Nanobody substitutions against 14-3-3-like protein GF14 phi

Target, 14-3-3-like protein GF14 phi from flowering plants: MAPSVKQTREDLICKAKLAEKAERYDDMVKFMEKIAVTCSGNLTVEERNLFASSFKSVIGTRRMAWRIVSSIGKKDESDGKEQQSEIARDYLTEIEIELTEICERILKLLDQKLIPAAKDADSKVSYLKLKGDYYRYMAEYMVGSERKDAAENTLKTYKAAQDIATKELTPASHLRLGLVLNFSVFYYEILNSSDKACALAKEAFEAAVSEMEGAEGDESFADSAMIIQLLRDNLKLWTGEDEDEIMEPSE

Starting nanobody, numbered sequentially along its chain: EVQLVESGGGLVQPGGSLRLSCAASGFTLRNLDAAWFRQAPGKEREFVAESTRDGGTRYGASVVGRFTMSRDDSKNTVYLQMNSLRAEDTAVYYCAAGPDFRTLNGLGYWGQGTLVTVSS

Backbone model:
Amino acid sequence: MAPSVKQTREDLICKAKLAEKAERYDDMVKFMEKIAVTCSGNLTVEERNLFASSFKSVIGTRRMAWRIVSSIGKKDESDGKEQQSEIARDYLTEIEIELTEICERILKLLDQKLIPAAKDADSKVSYLKLKGDYYRYMAEYMVGSERKDAAENTLKTYKAAQDIATKELTPASHLRLGLVLNFSVFYYEILNSSDKACALAKEAFEAAVSEMEGAEGDESFADSAMIIQLLRDNLKLWTGEDEDEIMEPSE
Amino acid sequence: EVQLVESGGGLVQPGGSLRLSCAASGFTLRNLDAAWFRQAPGKEREFVAESTRDGGTRYGASVVGRFTMSRDDSKNTVYLQMNSLRAEDTAVYYCAAGPDFRTLNGLGYWGQGTLVTVSS
């Protein structure tokens, strides 16, 4: 039996890192997909982070493009530039096709490979959060029943992740806090429910600060402290409340 | 290149006024939320004002009634008019905007800040 010339797992990781540095993100995604498939979804922490980063990079350019073209198209419409507005709408449709293709690509890998293989709470929460994130991205540009379906899948998936995170992870866990951050943004931006967004963010913020009390300067909480600041920023933005009111202990 | 650039900071006497600008390049602010934050030396970053994509505005309790946020979509710029300035308004003022500046590692943009000093 001749030796296989197939890429090894270690070679694929190296190529993914090179592709990232070279800003070849489509290649980076391809290498990380191959790892996910050939290892039956059993990724290391490093591989999980590279996988998420690769898809964030490819979806990110399309999400920004969508926002820019949408804004230009709305301005053209309000200015009475009918032909230009119609061209922008057509181009938005092309971008939305790409967005859907990327989202469905990662959701399929999550559902068929990564989530079924996840054994520990960290992996489960990470993959479910990622699944919720990509349904949320679909809801950003979808309308009507498709938007409603994407939002329902986002809610269901974030709740499943939250159930695991509250049971298995401490309040100051950066994975638990990162989930709550994105989940609260989903309530605010997609469901237009500022009350639920603020309640979720405030509860998580207060519980995390309470756990970290007396551990000032502990490097193990550096990532958590950054996310706590983002939760605080969002709460202040969403409520306009005084800093003192946001930081009051809950019952 | 995509960025936000704040300008208009400087030294002002108590009771005075300043107008800060935040200009976007590489993307348009129309249909995006934009916000101002500030950070005084040794303090946590504090919310100042928001202009929502739907045309609403909101203000932090410490500045309501004194500060006014506005937009000029033709210049791709948001503004913060600061009146009746006090010593405690001394801070670096930051602008944030974009499709996703509220999530971890999101597609949002923050400026580098502009210093406002209120001193007699």
């Amino acid at each position: 039996m001749a030796p296989s010339v197939k890429q090894t797992r270690e070679d694929l990781i190296c190529k993914a890192k090179l592709a990232e540095k070279a800003e070849r993100y489509d290649d980076m995604v391809k290498f990380m997909e191959k790892i996910a498939v050939t290892c039956s979804g059993n990724l290391t922490v490093e591989e999980r982070n590279l996988f998420a980063s690769s898809f964030k990079s490819v979806i990110g350019t399309r999400r920004m493009a969508w926002r820019i073209v949408s804004s230009i198209g709305k301005k053209d419409e309000s200015d009475g530039k009918e032909q230009q507005s119609e061209i922008a709408r057509d181009y938005l449709t092309e971008i939305e096709i790409e967005l859907t293709e990327i989202c469905e690509r990662i959701l399929k890998l999550l559902d068929q490979k990564l989530i079924p293989a996840a054994k520990d709470a960290d992996s489960k929460v990470s993959y479910l959060k990622l699944k919720g994130d990509y349904y949320r991205y679909m809801a950003e540009y979808m309308v009507g029943s498709e938007r409603k379906d994407a939002a329902e899948n986002t809610l269901k998936t974030y709740k499943a992740a939250q159930d695991i995170a509250t049971k298995e992870l401490t309040p100051a866990s950066h994975l638990r806090l990162g989930l709550v951050l994105n989940f609260s943004v989903f309530y605010y931006e997609i469901l237009n429910s500022s009350d639920k967004a603020c309640a979720l963010a405030k509860e998580a913020f207060e519980a995390a600060v309470s756990e970290m009390e007396g551990a000032e300067g502990d490097e193990s909480f550096a990532d958590s402290a950054m996310i706590i600041q983002l939760l605080r920023d969002n709460l202040k933005l969403w409520t306009g409340e005084d800093e003192d009111e946001i930081m009051e202990p809950s019952e | 290149e995509v960025q936000l650039v704040e300008s208009g900071g400087g030294l002002v006497q108590p009771g005075g006024s300043l107008r800060l600008s935040c200009a976007a390049s590489g993307f348009t602010l129309r249909n995006l939320d934009a916000a101002w934050f500030r950070q005084a030396p040794g303090k946590e970053r504090e919310f100042v004002a928001e202009s929502t994509r739907d045309g609403g505005t909101r203000y932090g309790a410490s500045v309501v009634g004194r500060f006014t946020m506005s937009r000029d979509d033709s210049k791709n710029t948001v503004y913060l008019q600061m009146n009746s300035l006090r010593a405690e308004d001394t801070a670096v003022y930051y602008c944030a905007a974009g499709p996703d500046f509220r999530t971890l590692n999101g597609l949002g943009y923050w400026g580098q800040g502009t210093l406002v000093t209120v001193s007699s």

All structures and outcomes here are computed predictions, not measurements.

1. Where does the Leu104Ile + Asn105Gly variant land relative to the starting baseline? Above it in predicted binding, so it becomes the baseline. In CDR3, Leu104 lies against target Met226, Ile227 and Leu230. Ile104 keeps Ile227, reaches Gly178 and Leu181, and makes backbone hydrogen bonds to target Lys129 and Asn182. Gly105 gives up a backbone hydrogen bond to target Lys56. Its flexibility may let the loop reseat, but neither substitution is tested alone.

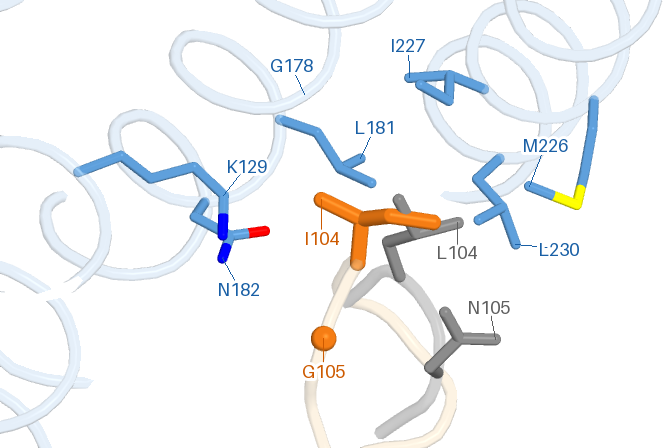
Leu104Ile + Asn105Gly near target Lys129, Leu181, Asn182 and Ile227, with old side chains gray, new ones orange and target residues blue. Throughout, dashed lines are the polar contacts of just the one model drawn; the description keeps to bonds found in a majority of the models.

2. Does Arg30Lys + Thr103Ser + Ile104Phe + Gly105Tyr help or harm binding? It is predicted to harm it greatly, and no reliable pose emerges. Serine shortens the side chain resting on target Asn182 and Val185, while two aromatic rings may overcrowd the neighboring CDR3 positions. The baseline stays.

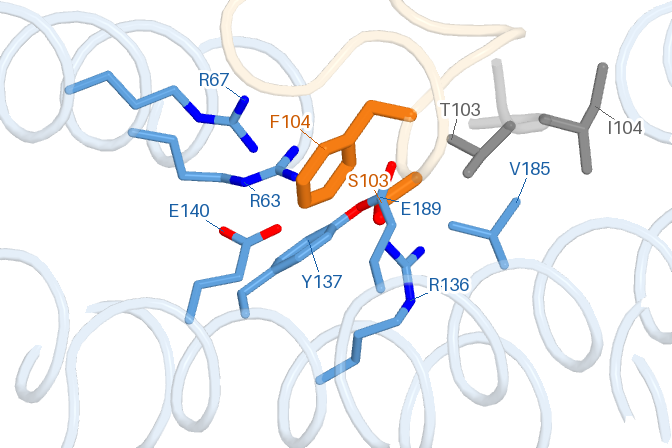
Ile104Phe + Thr103Ser, overlaid on the baseline pose, near target Arg136, Tyr137 and Val185.

3. Is binding tighter, looser or the same with Pro99Phe + Ile104Leu? Far looser, by prediction, with no dependable pose. Pro99 sits against target Met64 and Arg67, and its ring may hold CDR3 in shape. Leucine at 104 docks in the starting design, which casts some suspicion on Phe99.

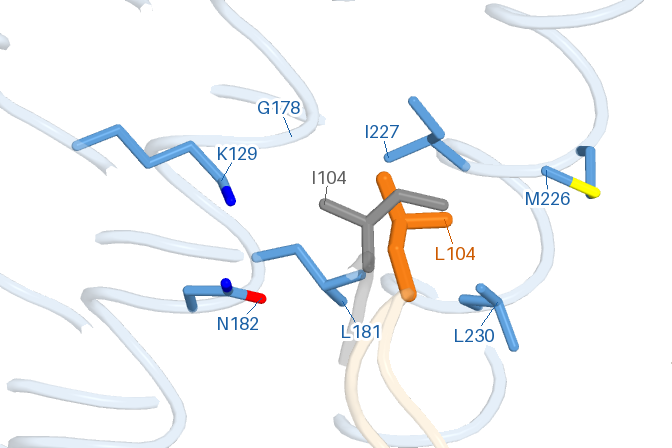
Ile104Leu among target Leu181, Met226, Ile227 and Leu230.

4. Does Arg53Thr + Gly55Arg damage the interface? No, binding likely benefits, and both substitutions carry forward. In CDR2, Arg53 presses against target Arg67, positive beside positive, whereas Thr53 makes no lasting contact. Arg55 only brushes target Tyr188. Relief of repulsion is a plausible explanation, even though binder Arg102 loses its salt bridge to target Glu189.

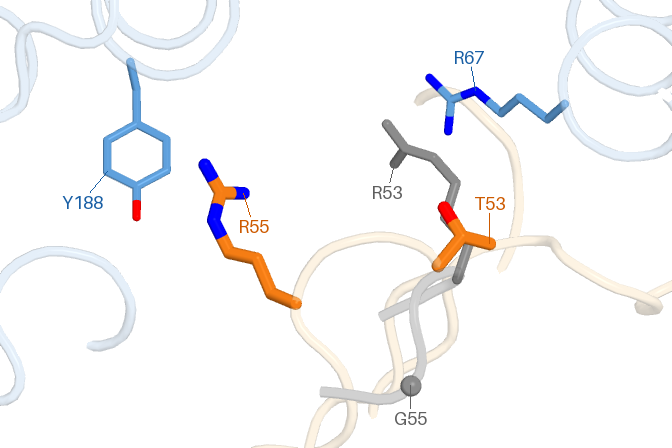
Arg53Thr + Gly55Arg with target Arg67 and Tyr188.

5. Is Gly98Arg + Thr103Ser + Gly106Pro + Leu107Glu an upgrade over the baseline? No, it is a steep predicted downgrade, with no trustworthy pose. CDR3 loses two flexible glycines, gains a positive charge near target Arg67, and swaps the leucine covering target Gly60 and Met64 for an acid. Any of these, or the smaller Ser103, could contribute.

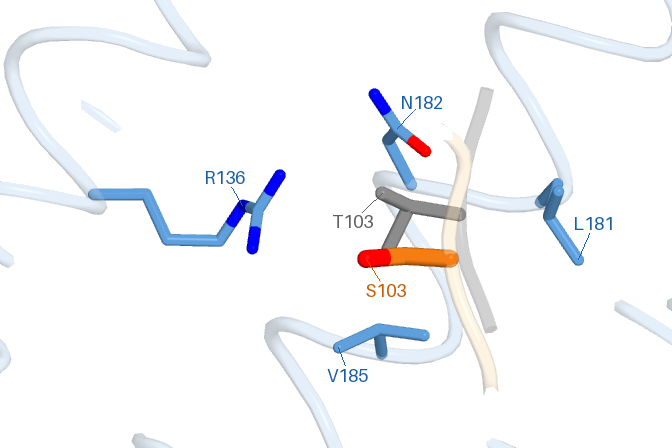
Thr103Ser near target Arg136, Leu181, Asn182 and Val185.

6. Would Arg102His + Leu107Lys improve, impair or maintain binding? It likely impairs it severely, and the model cannot place the nanobody with confidence. Arg102 lies along target Asn234 and Leu237, with a backbone hydrogen bond to the former. Histidine may lack the reach, and Lys107 brings charge to a nonpolar contact.

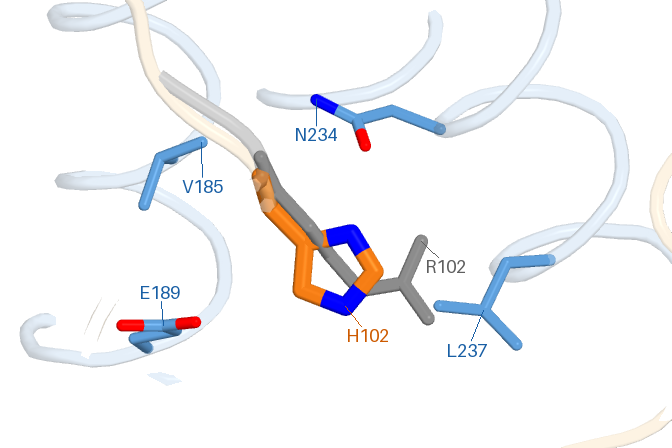
Arg102His near target Val185, Glu189, Asn234 and Leu237.

7. Where does Thr28Asn + Leu29Ile + Thr52Asn + Thr53Phe land relative to the baseline? Above it in the prediction, and all four are kept. Phe53 now packs against target Trp66 and Arg67, offering a broad, uncharged surface. In CDR1, Asn28 meets target Ile68, while positions 29 and 52 still make no steady contact. Binder Arg55 also gains a hydrogen bond to target Asn192. The ring is an appealing explanation, but its share is unknown.

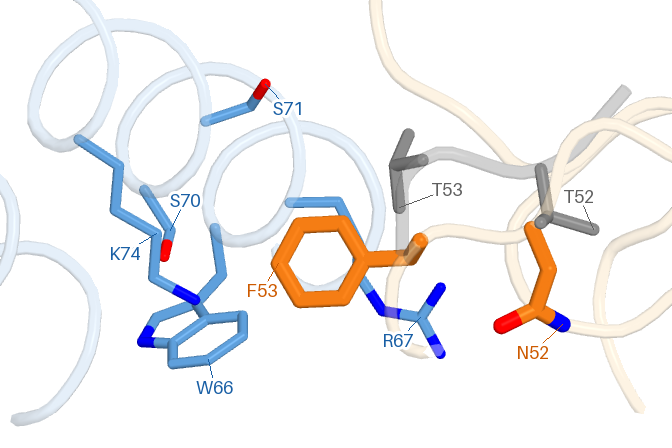
Thr53Phe + Thr52Asn near target Trp66, Arg67, Ser71 and Lys74.

8. Does Arg30Tyr + Ala97Ser help or harm binding? It is predicted to help, and becomes the baseline. Arg30 only grazes target Ile68, and neither new side chain holds a target contact. Binder Asn31 gains packing against target Ile68 and Ile72, while binder Asp100 and Leu107 each lose an interaction. The effect may be indirect, as the contacts do not clearly explain it.

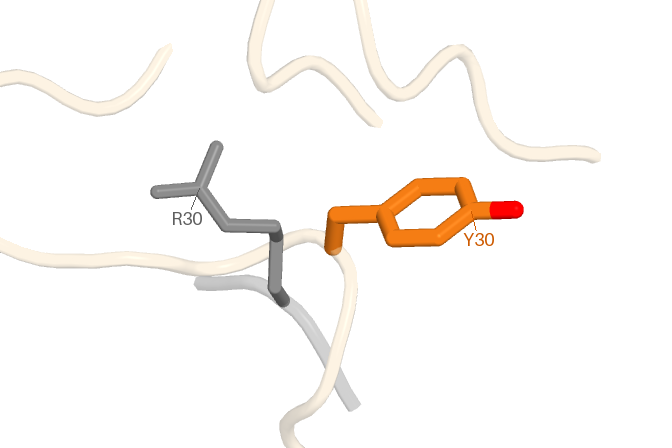
Arg30Tyr, with no target residue close enough to draw.

9. Is binding tighter, looser or the same with Phe53Ile + Arg55Gly? Looser, the model predicts, so the baseline stays. Phe53 by now rests on target Ser71 and Lys74, and isoleucine keeps only Ser71. Gly55 surrenders arginine's packing on target Tyr188 and its hydrogen bonds to that residue's backbone and to Asn192. Both CDR2 positions seem to benefit from reach.

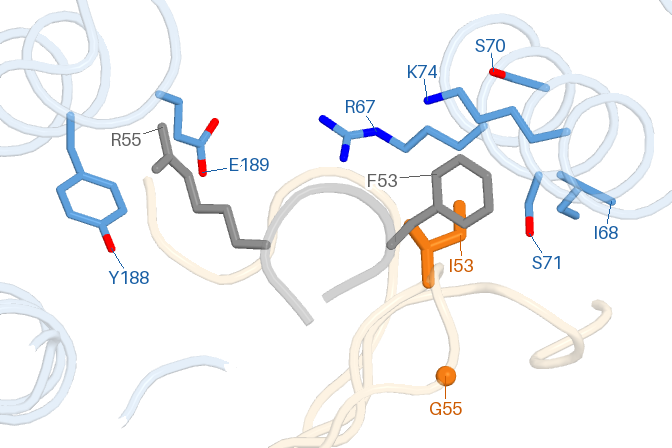
Phe53Ile + Arg55Gly near target Ser71, Lys74 and Tyr188.

10. Does Leu32Ile + Gly105Leu damage the interface? Yes, binding likely suffers badly. Ile32 keeps leucine's contacts with target Met64, Arg67 and Ile68, but binder Asn31 slips off target Ile68 and Ile72. Leu105 merely skims target Lys56, Lys129, Leu130 and Tyr137. Altered loop shapes could be responsible, though these changes seem small for such a loss.

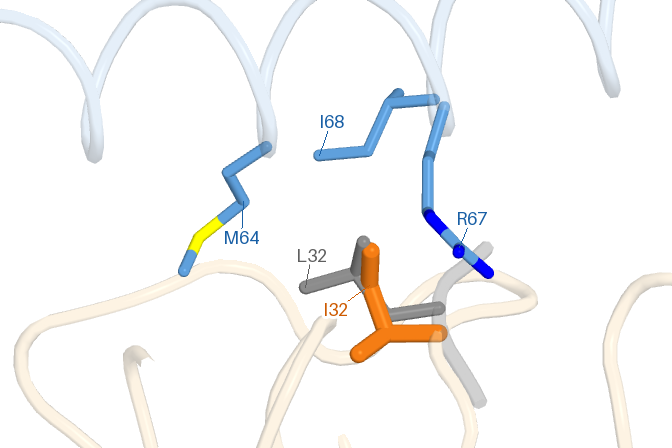
Leu32Ile against target Met64, Arg67 and Ile68.

11. Is Leu32Val + Phe53Tyr + Arg58Gln + Pro99Glu an upgrade? No, it is a large predicted downgrade. Tyr53 adds a hydrogen bond to target Ser70, and Glu99 forms salt bridges with target Arg63 and Arg67, though it also nears the like-charged Glu140. Meanwhile, Val32 retains only target Ile68, and Gln58 loses the hydrogen bond to target Tyr188. New polar bonds apparently do not make up for what is lost.

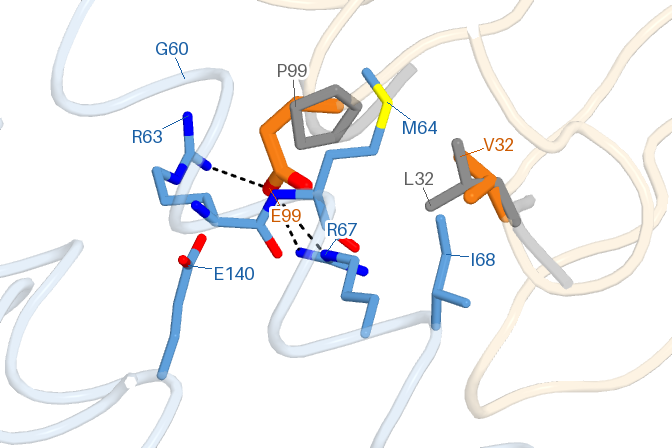
Pro99Glu + Leu32Val near target Arg63, Met64, Arg67, Ile68 and Glu140.

12. Would Asn28Arg + Gly105Ala improve, impair or maintain binding? It likely impairs it sharply, leaving no credible pose. Arg28 puts a charge where asparagine meets the hydrophobic target Ile68. Gly105 hardly contacts target Lys56 and Tyr137, so its value may lie in backbone freedom, which even alanine restricts. The two effects cannot be separated.

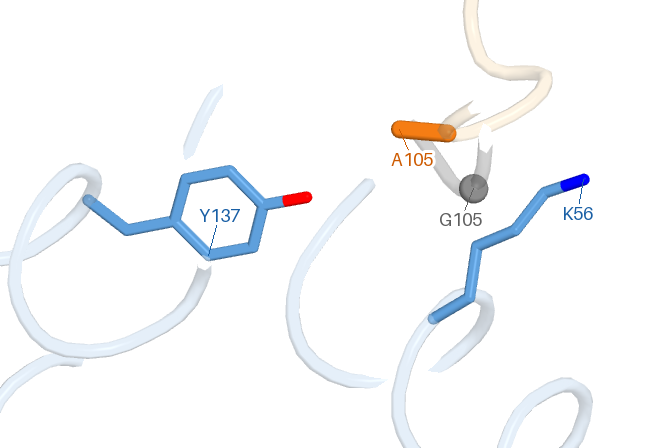
Gly105Ala near target Lys56 and Tyr137.

13. Where does Leu32Phe + Asp33Trp + Arg58Asp + Ile104Leu land relative to the baseline? Far below it in predicted binding, without a reliable pose. Trp33 removes the acid that pairs with target Arg67, and Asp58 replaces the arginine that bonds to target Tyr188. Adjacent rings may also crowd CDR1, and Leu104 may disturb the CDR3 fit.

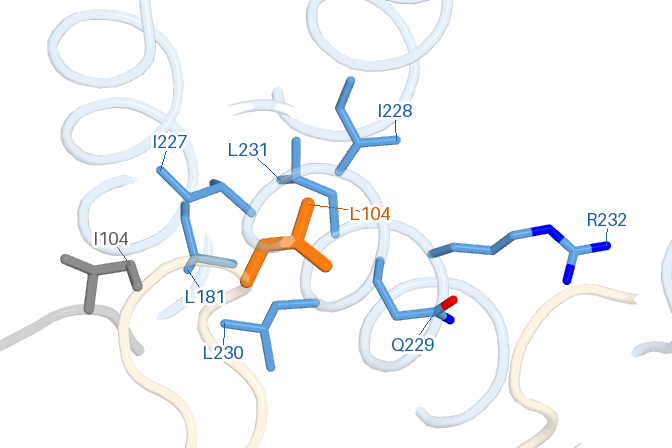
Ile104Leu, overlaid on the baseline pose, near target Leu181, Ile227 and Leu230.

14. Does Pro99Asn + Leu107Val help or harm binding? It is predicted to harm it greatly, and the pose shifts. Asn99 still hydrogen-bonds to target Arg67 but loses proline's packing on Arg63 and Met64. The shorter Val107 leaves target Gly60 and only grazes Lys56. Nonpolar contact along this helix may help hold the nanobody in position.

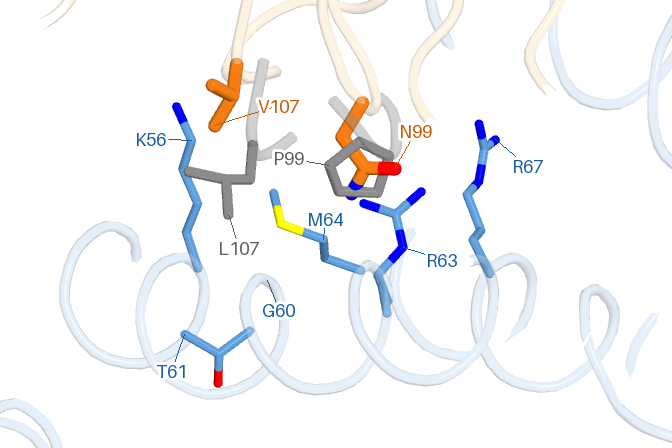
Pro99Asn + Leu107Val near target Gly60, Arg63, Met64 and Arg67.

15. Is binding tighter, looser or the same with Arg55Ile + Thr103Met? Much looser, by prediction. Ile55 cannot make arginine's hydrogen bonds and scarcely reaches target Tyr188. Met103 keeps target Asn182 and Val185 and adds Arg136, but the pose moves and binder Asn31 and Leu32 leave target Ile68. The lost anchor, the longer methionine or both may be responsible.

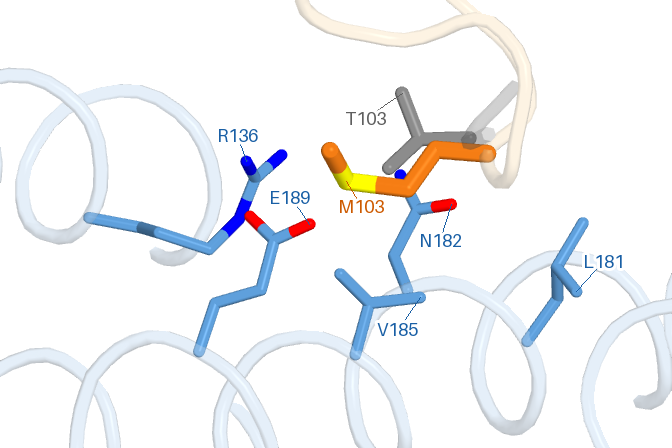
Thr103Met near target Arg136, Asn182 and Val185.

The best design is variant 8, which also carries the changes from variants 1, 4 and 7. It is predicted to bind far better than the start, with a confidently modelled interface.

Final nanobody: EVQLVESGGGLVQPGGSLRLSCAASGFNIYNLDAAWFRQAPGKEREFVAESNFDRGTRYGASVVGRFTMSRDDSKNTVYLQMNSLRAEDTAVYYCASGPDFRTIGGLGYWGQGTLVTVSS

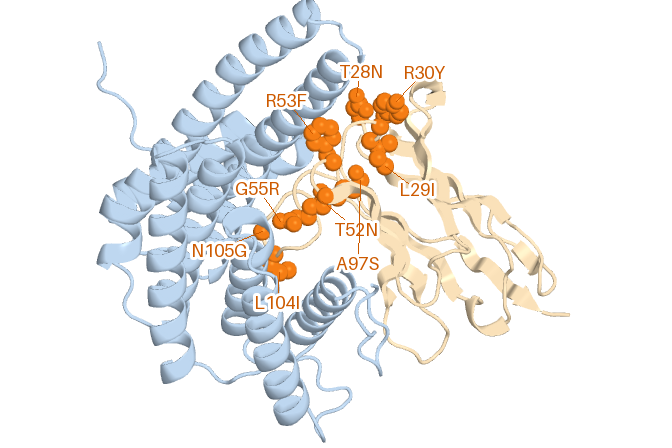
The final complex, with the target pale blue, the binder pale orange and side chains that differ from the start as orange spheres.

What does this target want from a binder? Because substitutions always come in groups, each preference is an inference. In CDR3, the predictions favor a compact Thr103 against target Asn182 and Val185, and Ile104 against target Leu181 and Ile227, with its backbone bonded to Lys129 and Asn182. They also favor flexible Gly105, and nonpolar Pro99 and Leu107 along the target helix bearing Gly60 and Met64.

Complementary charges accompany this packing. Binder Asp33, Asp54 and Asp100 pair with target Arg67, Lys74 and Arg63/Arg136, respectively, while binder Arg102 and framework Arg45 pair with target Glu189 and Asp233. In CDR2, the predictions favor an aromatic Phe53 and long hydrogen-bond donors, Arg55 and Arg58, at target Tyr188. In CDR1, they favor Leu32 over target Met64, Arg67 and Ile68.

The predictions argue against positive charge beside target Arg67, charge at binder position 107, bulk at 105, and replacing Pro99, Thr103 or Leu32. Gains tend to come from reseating the CDR3 tip and adjusting the edges of the interface while keeping these contacts.